Student: The target is an antibiotic biosynthesis monooxygenase from Actinomycetes.

Target sequence: MIVRMWEATIAPGRYDEAVEWVRRDLVKRALFTAGCMAAEILVHEGSPASVVLLTRWDVAPVFAEGPPDGMFVRARAQHLQTLRPDIA

Starting minibinder: MTKEEEYKFLENQEKIVLKIVTILNKIDSKVDKKDKESKKKIDKIRNKLEKIYDIIQDEMDKI

Structure prediction before any mutation:
Amino acid sequence: MIVRMWEATIAPGRYDEAVEWVRRDLVKRALFTAGCMAAEILVHEGSPASVVLLTRWDVAPVFAEGPPDGMFVRARAQHLQTLRPDIA
Amino acid sequence: MTKEEEYKFLENQEKIVLKIVTILNKIDSKVDKKDKESKKKIDKIRNKLEKIYDIIQDEMDKI
Repeated sequence: MIVRMWEATIAPGRYDEAVEWVRRDLVKRALFTAGCMAAEILVHEGSPASVVLLTRWDVAPVFAEGPPDGMFVRARAQHLQTLRPDIA
Repeated sequence: MTKEEEYKFLENQEKIVLKIVTILNKIDSKVDKKDKESKKKIDKIRNKLEKIYDIIQDEMDKI
């Protein structure tokens, strides 16, 4: 199980627009890609505002978020391996 | 049906489609990679679900 963490800082004044794009465009493209098993959006409505999309995959995906120009001031993605929690 | 009620109905349909594709992808992960016929059928179903999702979004945009 691989978690792809995509995080982005939202351009000033574009919080609602950016979150809507993540909800409707980005999550769609992820979930309709083979191997994607879950998506979760995390937001911070601050100055600057930010959004994180966590997607869960069987294997590390070849996937590009492709945000619209000027919607985010920066973005990055990384692949995280899940570790089984050791519960006593 | 009010515009708000129609939008919420479509929003619920959107969520159902996303749940179905998530289940399909979990099934896909359990199908033997050598079973190419089953993999192709799953890809075809995923594509049909995406077209349905697009229709729902297009209808929501008209409201």

The structures and outcomes here are all computed predictions, with no binding ever measured.

The first trial makes two changes, V21I and K26R. In the binder's first helix, Val21 rests against the target's Leu31 and Phe32, and Lys26 against its Met37. What happens?

Tutor: Predicted binding is about the same, so the starting design remains the current lead. Both new side chains keep the old partners, as suits conservative swaps, though binder Leu18 loses touch with Phe32.

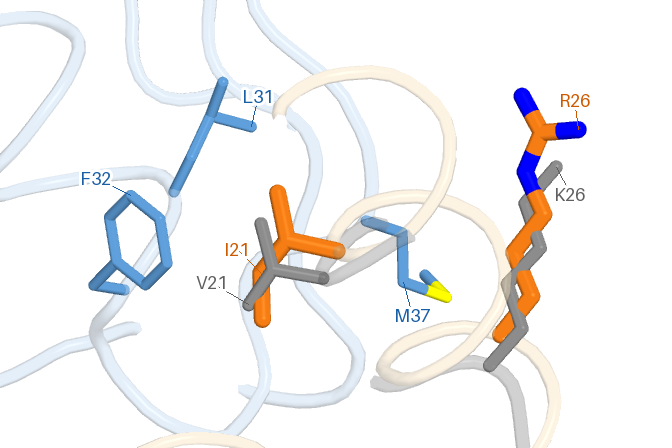
V21I and K26R beside target Leu31, Phe32 and Met37, with old side chains gray, new ones orange and target residues blue. Dashes in these pictures mark polar contacts in a single prediction; some don't hold up in repeat predictions, and the text doesn't count them.

Student: What about Q57S? Gln57, in the binder's second helix, lies against target Arg24.

Tutor: This is a better predicted binder and becomes the current lead. Ser57 hydrogen-bonds to Arg24 through both side chain and backbone. The smaller residue probably lets the arginine settle closer.

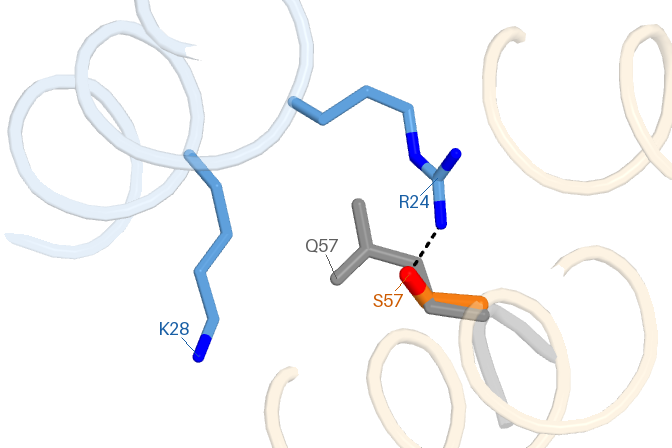
Q57S with target Arg24 and Lys28.

Student: Next come E14L and V31T. Binder Glu14 only grazes target Arg24, and Val31, in the binder's loop, has no lasting target contact.

Tutor: The pair is predicted to strengthen binding, and both are carried forward. Neither position gains a contact, but binder Tyr53 now hydrogen-bonds to the backbone of Arg24 and binder Met60 packs against that residue, while Leu18 slips off target Phe32. The helices may sit a little differently, though neither change can be credited alone.

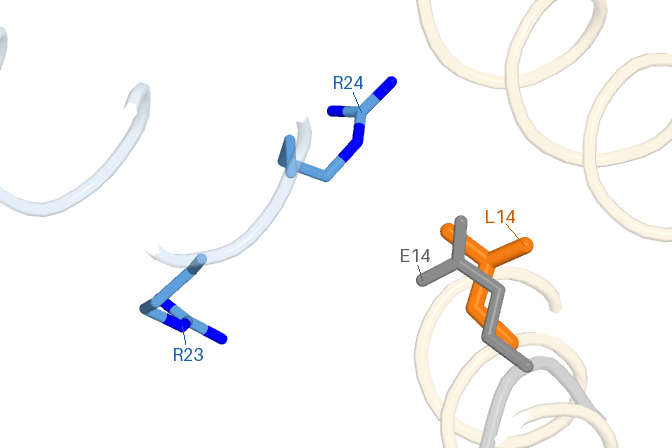
E14L near target Arg23 and Arg24.

Student: And S29Q with D61F? In the current lead, Ser29 touches target Met37, and Asp61 forms a salt bridge with target Arg24.

Tutor: That gives a much poorer predicted binder. Gln29 reaches target Asp58 as well as Met37, but Phe61 can only lean on Arg24, and binder Tyr53 loses its hydrogen bond. Removing the arginine's charge partner is a plausible cause, although Gln29 may contribute.

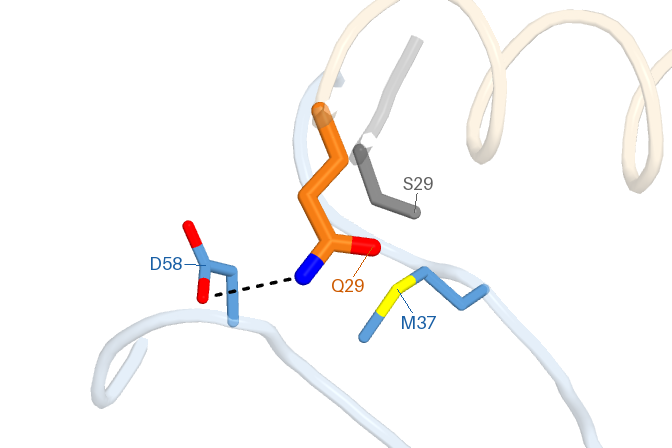
S29Q with target Met37 and Asp58.

Student: How about L49K and E50Q? Both binder residues touch target Phe32, and Glu50 also packs against target Lys28 and pairs with its charge.

Tutor: They are predicted to weaken binding greatly. Both still touch Phe32, and binder Leu18 regains it, but Gln50 lets go of Lys28. Losing a salt bridge and putting a charge beside an aromatic ring could each be costly.

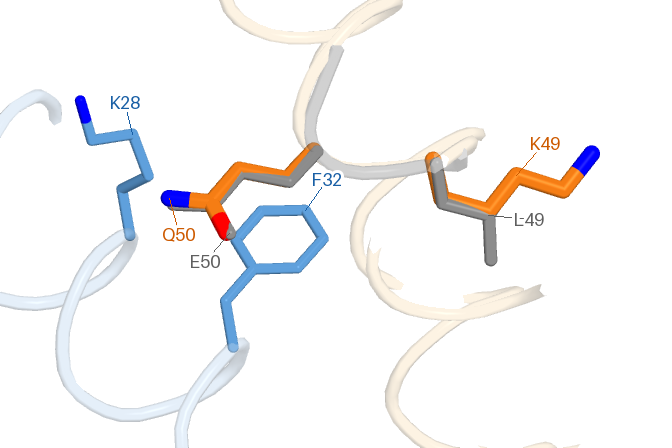
L49K and E50Q with target Lys28 and Phe32.

Student: Now E11M and K15D, in the binder's first helix. Glu11 has a salt bridge to target Arg23, while Lys15 has no steady partner.

Tutor: The result is a better predicted binder, which takes over as the current lead. Met11 lies against both Arg23 and Arg24, and Asp15 brushes Arg23. Methionine may suit the arginines' hydrocarbon stems, while aspartate keeps a negative charge nearby, but their contributions can't be separated.

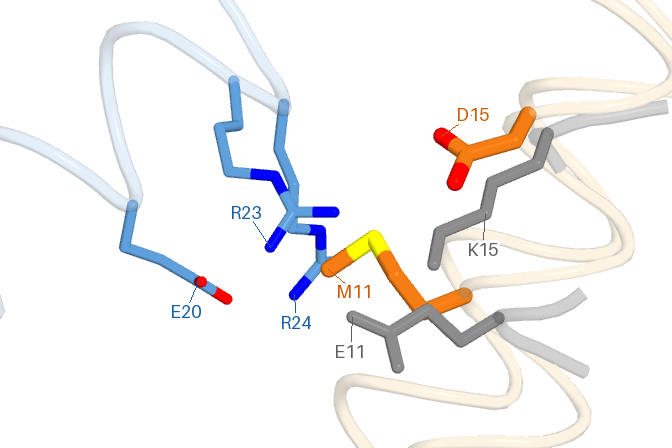
E11M and K15D near target Glu20, Arg23 and Arg24.

Student: What does K26R do by itself? Binder Lys26 still rests on target Met37.

Tutor: Predicted binding hardly moves, and Lys26 stays. Arg26 hydrogen-bonds to the backbone of Met37, which apparently is worth no more than the packing it replaces.

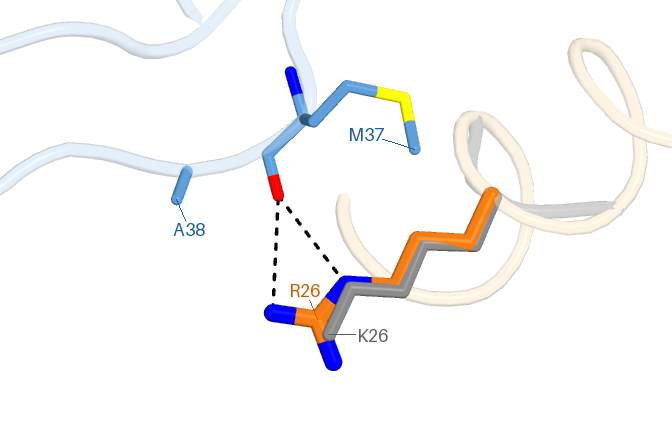
K26R with target Met37 and Ala38.

Student: Then I45T and I63V? Ile45 is in the binder's second helix and Ile63 at its tail, and neither has a steady target contact.

Tutor: The design is neither a better nor a poorer predicted binder, so the current lead stands. The replacements make no steady contact either, which probably explains it.

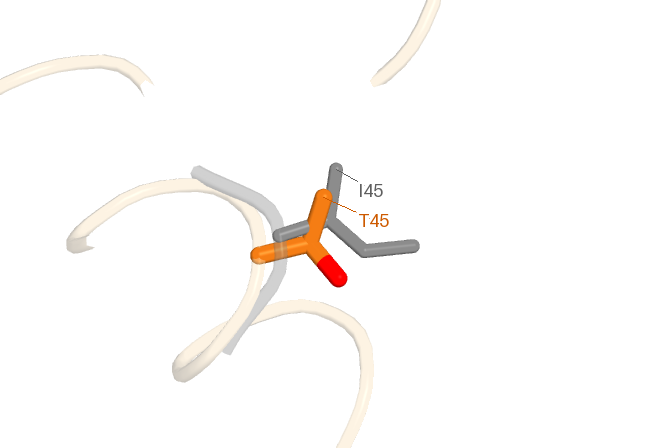
I45T, with no target residue close enough to draw.

Student: What of R46F? Arg46, in the binder's second helix, packs against target Phe32 and Ala34.

Tutor: It is predicted to weaken binding sharply. Phe46 scarcely reaches Phe32 and misses Ala34, and binder Tyr53 also comes off Phe32. A rigid ring may fit poorly where a flexible, charged chain lay.

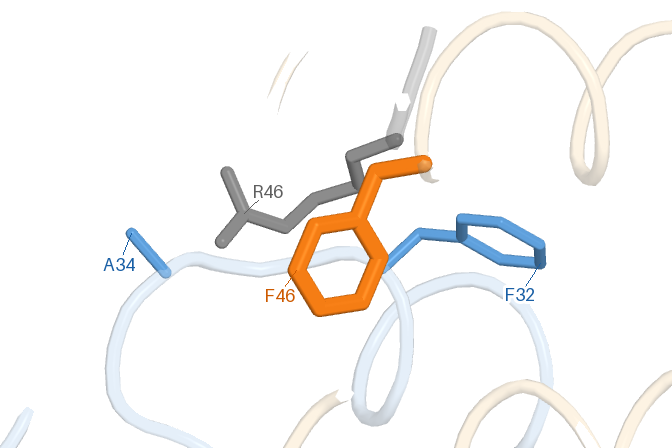
R46F with target Phe32 and Ala34.

Student: Take K26I with M60V. Binder Lys26 contacts target Met37, and binder Met60 contacts target Arg24.

Tutor: Predicted binding is essentially level, and neither is adopted. Ile26 and Val60 keep those same partners, suggesting that a shorter nonpolar side chain can do either job.

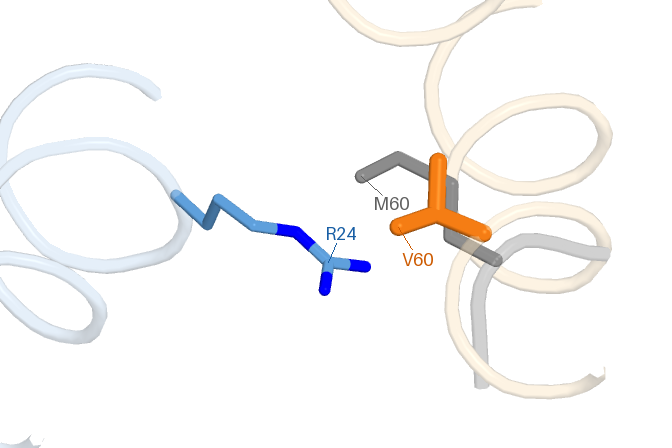
M60V with target Arg24.

Student: And M60Q, at that same contact with Arg24?

Tutor: This one is a far poorer predicted binder. Gln60 only skims Arg24, binder Met11 loses both target arginines, and binder Ser57 loses its backbone hydrogen bond. Since valine is tolerated, nonpolar character seems to matter more than length here.

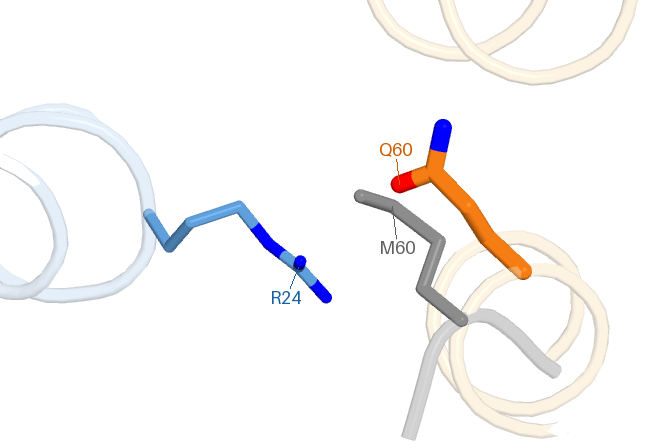
M60Q with target Arg24.

Student: What about R46Y, again replacing the binder arginine that lies on target Phe32 and Ala34?

Tutor: Tyrosine is predicted to weaken binding by a wide margin. Like phenylalanine, it makes only glancing contact with Phe32, and binder Tyr53 loses that ring too. Adding a hydroxyl doesn't appear to make an aromatic side chain fit.

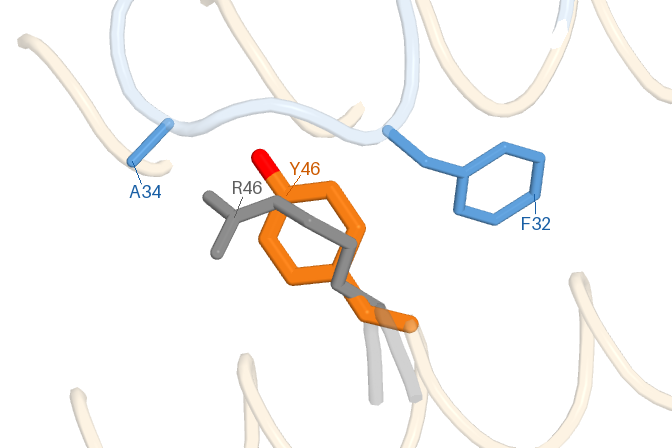
R46Y with target Phe32 and Ala34.

Student: Next are Y7L and L18I. Binder Tyr7 hydrogen-bonds to target Glu20, and in the current lead Leu18 touches target Leu31 and Phe32.

Tutor: Together they make a much poorer predicted binder. Leu7 has no hydroxyl to offer and no steady contact, and Ile18 keeps only Leu31. Leu18 also loses Phe32 in earlier designs that fare well, so I suspect the missing hydrogen bond, but the changes aren't isolated.

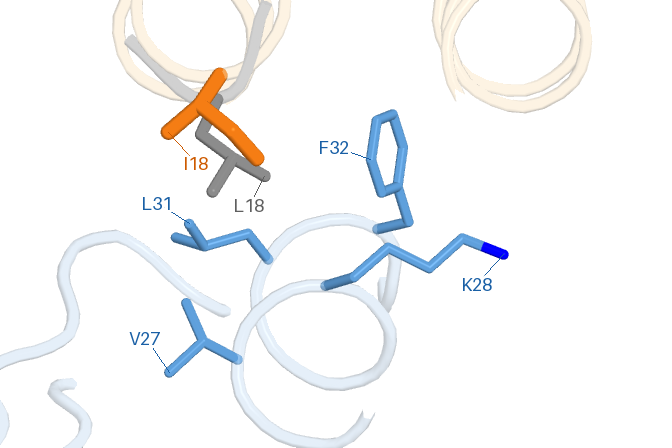
L18I with target Val27, Lys28, Leu31 and Phe32.

Student: How does S57K fare? Binder Ser57 has those hydrogen bonds to target Arg24.

Tutor: It is predicted to weaken binding. Lys57 gains a salt bridge with target Asp25 and packs against Arg24, but the hydrogen bonds go, and binder Met11 loses target Arg23. Bringing a positive charge next to Arg24 probably helps outweigh the new bridge.

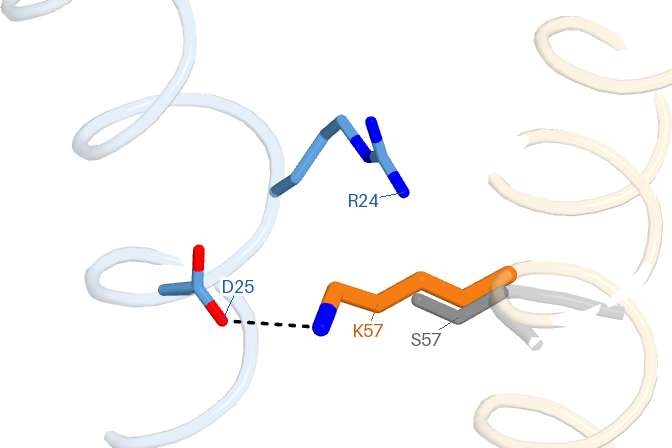
S57K with target Arg24 and Asp25.

Student: And R46K, where the binder's arginine meets target Phe32 and Ala34?

Tutor: There is little difference in predicted binding, so Arg46 stays. Lys46 just brushes target Leu31 and Phe32, and binder Tyr53 again loses Phe32. Those losses resemble the aromatic variants', so contacts don't explain the contrast. A positive charge or a flexible chain may be what counts.

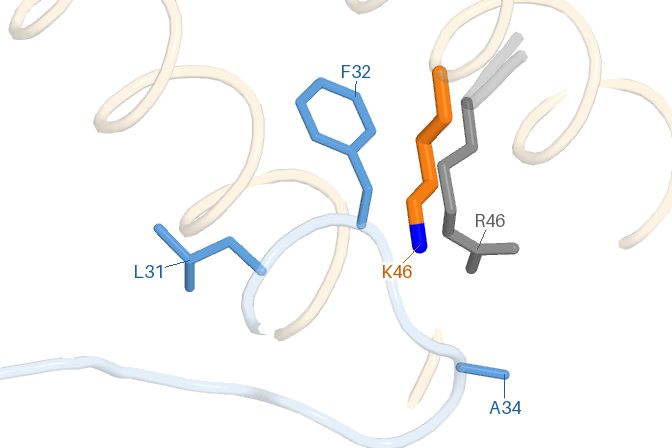
R46K with target Leu31, Phe32 and Ala34.

Student: Suppose R46N comes with Y53K. Binder Arg46 touches target Phe32 and Ala34, while Tyr53 packs on target Lys28 and Phe32 and hydrogen-bonds to the backbone of Arg24.

Tutor: That is a far poorer predicted binder, and its position on the target is too uncertain to read contacts from. Possibly Lys53 is repelled by the positive residues nearby, or Asn46 is a poor substitute for a long, charged chain.

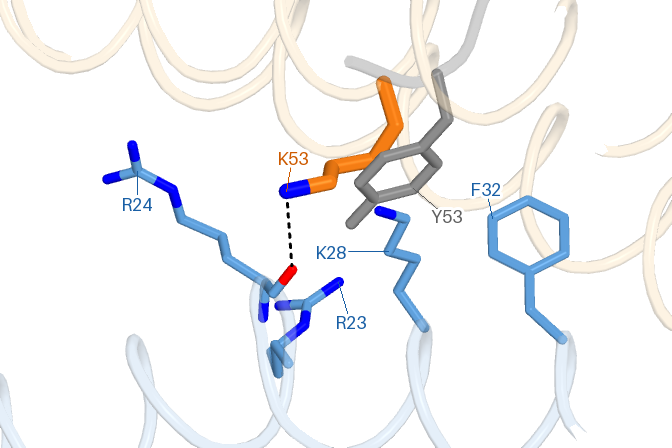
Y53K with target Arg23, Arg24, Lys28 and Phe32.

Student: What about E50G and D54K? Both binder acids form salt bridges with target Lys28, and Glu50 also packs against it and Phe32.

Tutor: The pair is predicted to weaken binding. Gly50 hardly meets Phe32, and Lys54 finds no steady partner. Lys28 loses both bridges, a likely cause, and glycine may also loosen the helix.

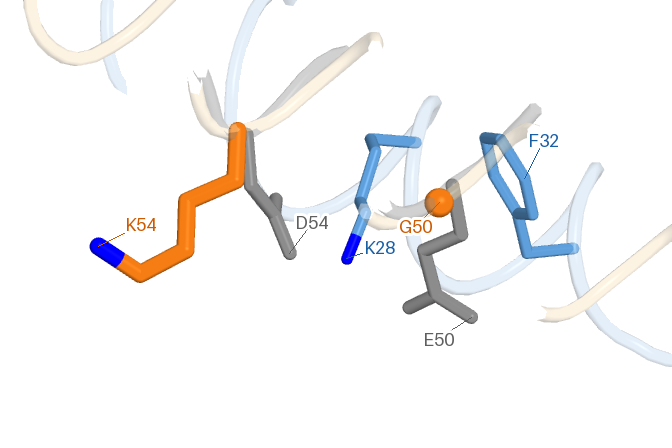
E50G and D54K with target Lys28 and Phe32.

Student: And N25Y with D54E? Binder Asn25 hydrogen-bonds to the backbone of target Leu31 and Cys36, and binder Asp54 pairs with target Lys28.

Tutor: These are predicted to weaken binding severely, and no reliable placement emerges. Glu54 keeps its charge, so the likelier cause is bulky tyrosine replacing a small amide that fits the target's backbone, though that remains an inference.

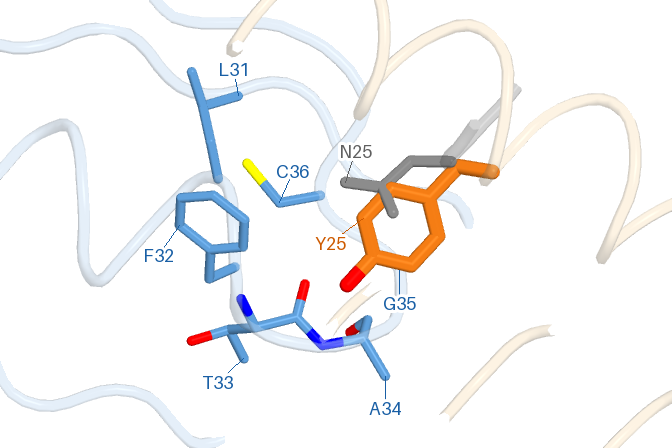
N25Y beside the target stretch from Leu31 to Cys36.

Student: Which design is best overall?

Tutor: The one carrying Q57S, E14L, V31T, E11M and K15D. It is a far better predicted binder than the start, with a confidently modelled interface.

Final sequence: MTKEEEYKFLMNQLDIVLKIVTILNKIDSKTDKKDKESKKKIDKIRNKLEKIYDIISDEMDKI

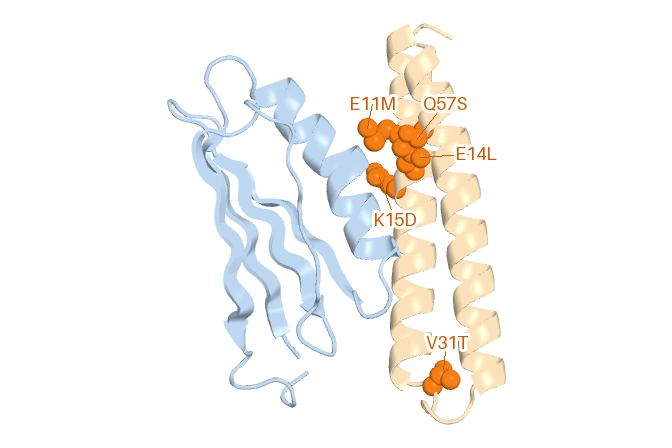
The final complex, with the target pale blue, the binder pale orange and the changed side chains as orange spheres.

Student: So what does this target want from a binder?

Tutor: The predictions favor nonpolar cover for target Leu31 and Phe32, supplied by binder Leu18, Val21, Leu49 and Tyr53. They also favor acids at binder positions 50 and 54 for target Lys28, and at 61 for Arg24. Around Arg24, they prefer a small hydrogen-bonding serine at 57 and nonpolar side chains at 60 and perhaps 11. Binder Tyr7 and Asn25 look worth keeping for their hydrogen bonds, though much of this evidence comes from paired changes.

Binder position 46 does best with arginine or lysine, while 26 accepts lysine, arginine or isoleucine. The predictions argue against aromatic rings at 46, glutamine at 60, removing those acids, and placing positive charges close to the target's Arg24 and Lys28.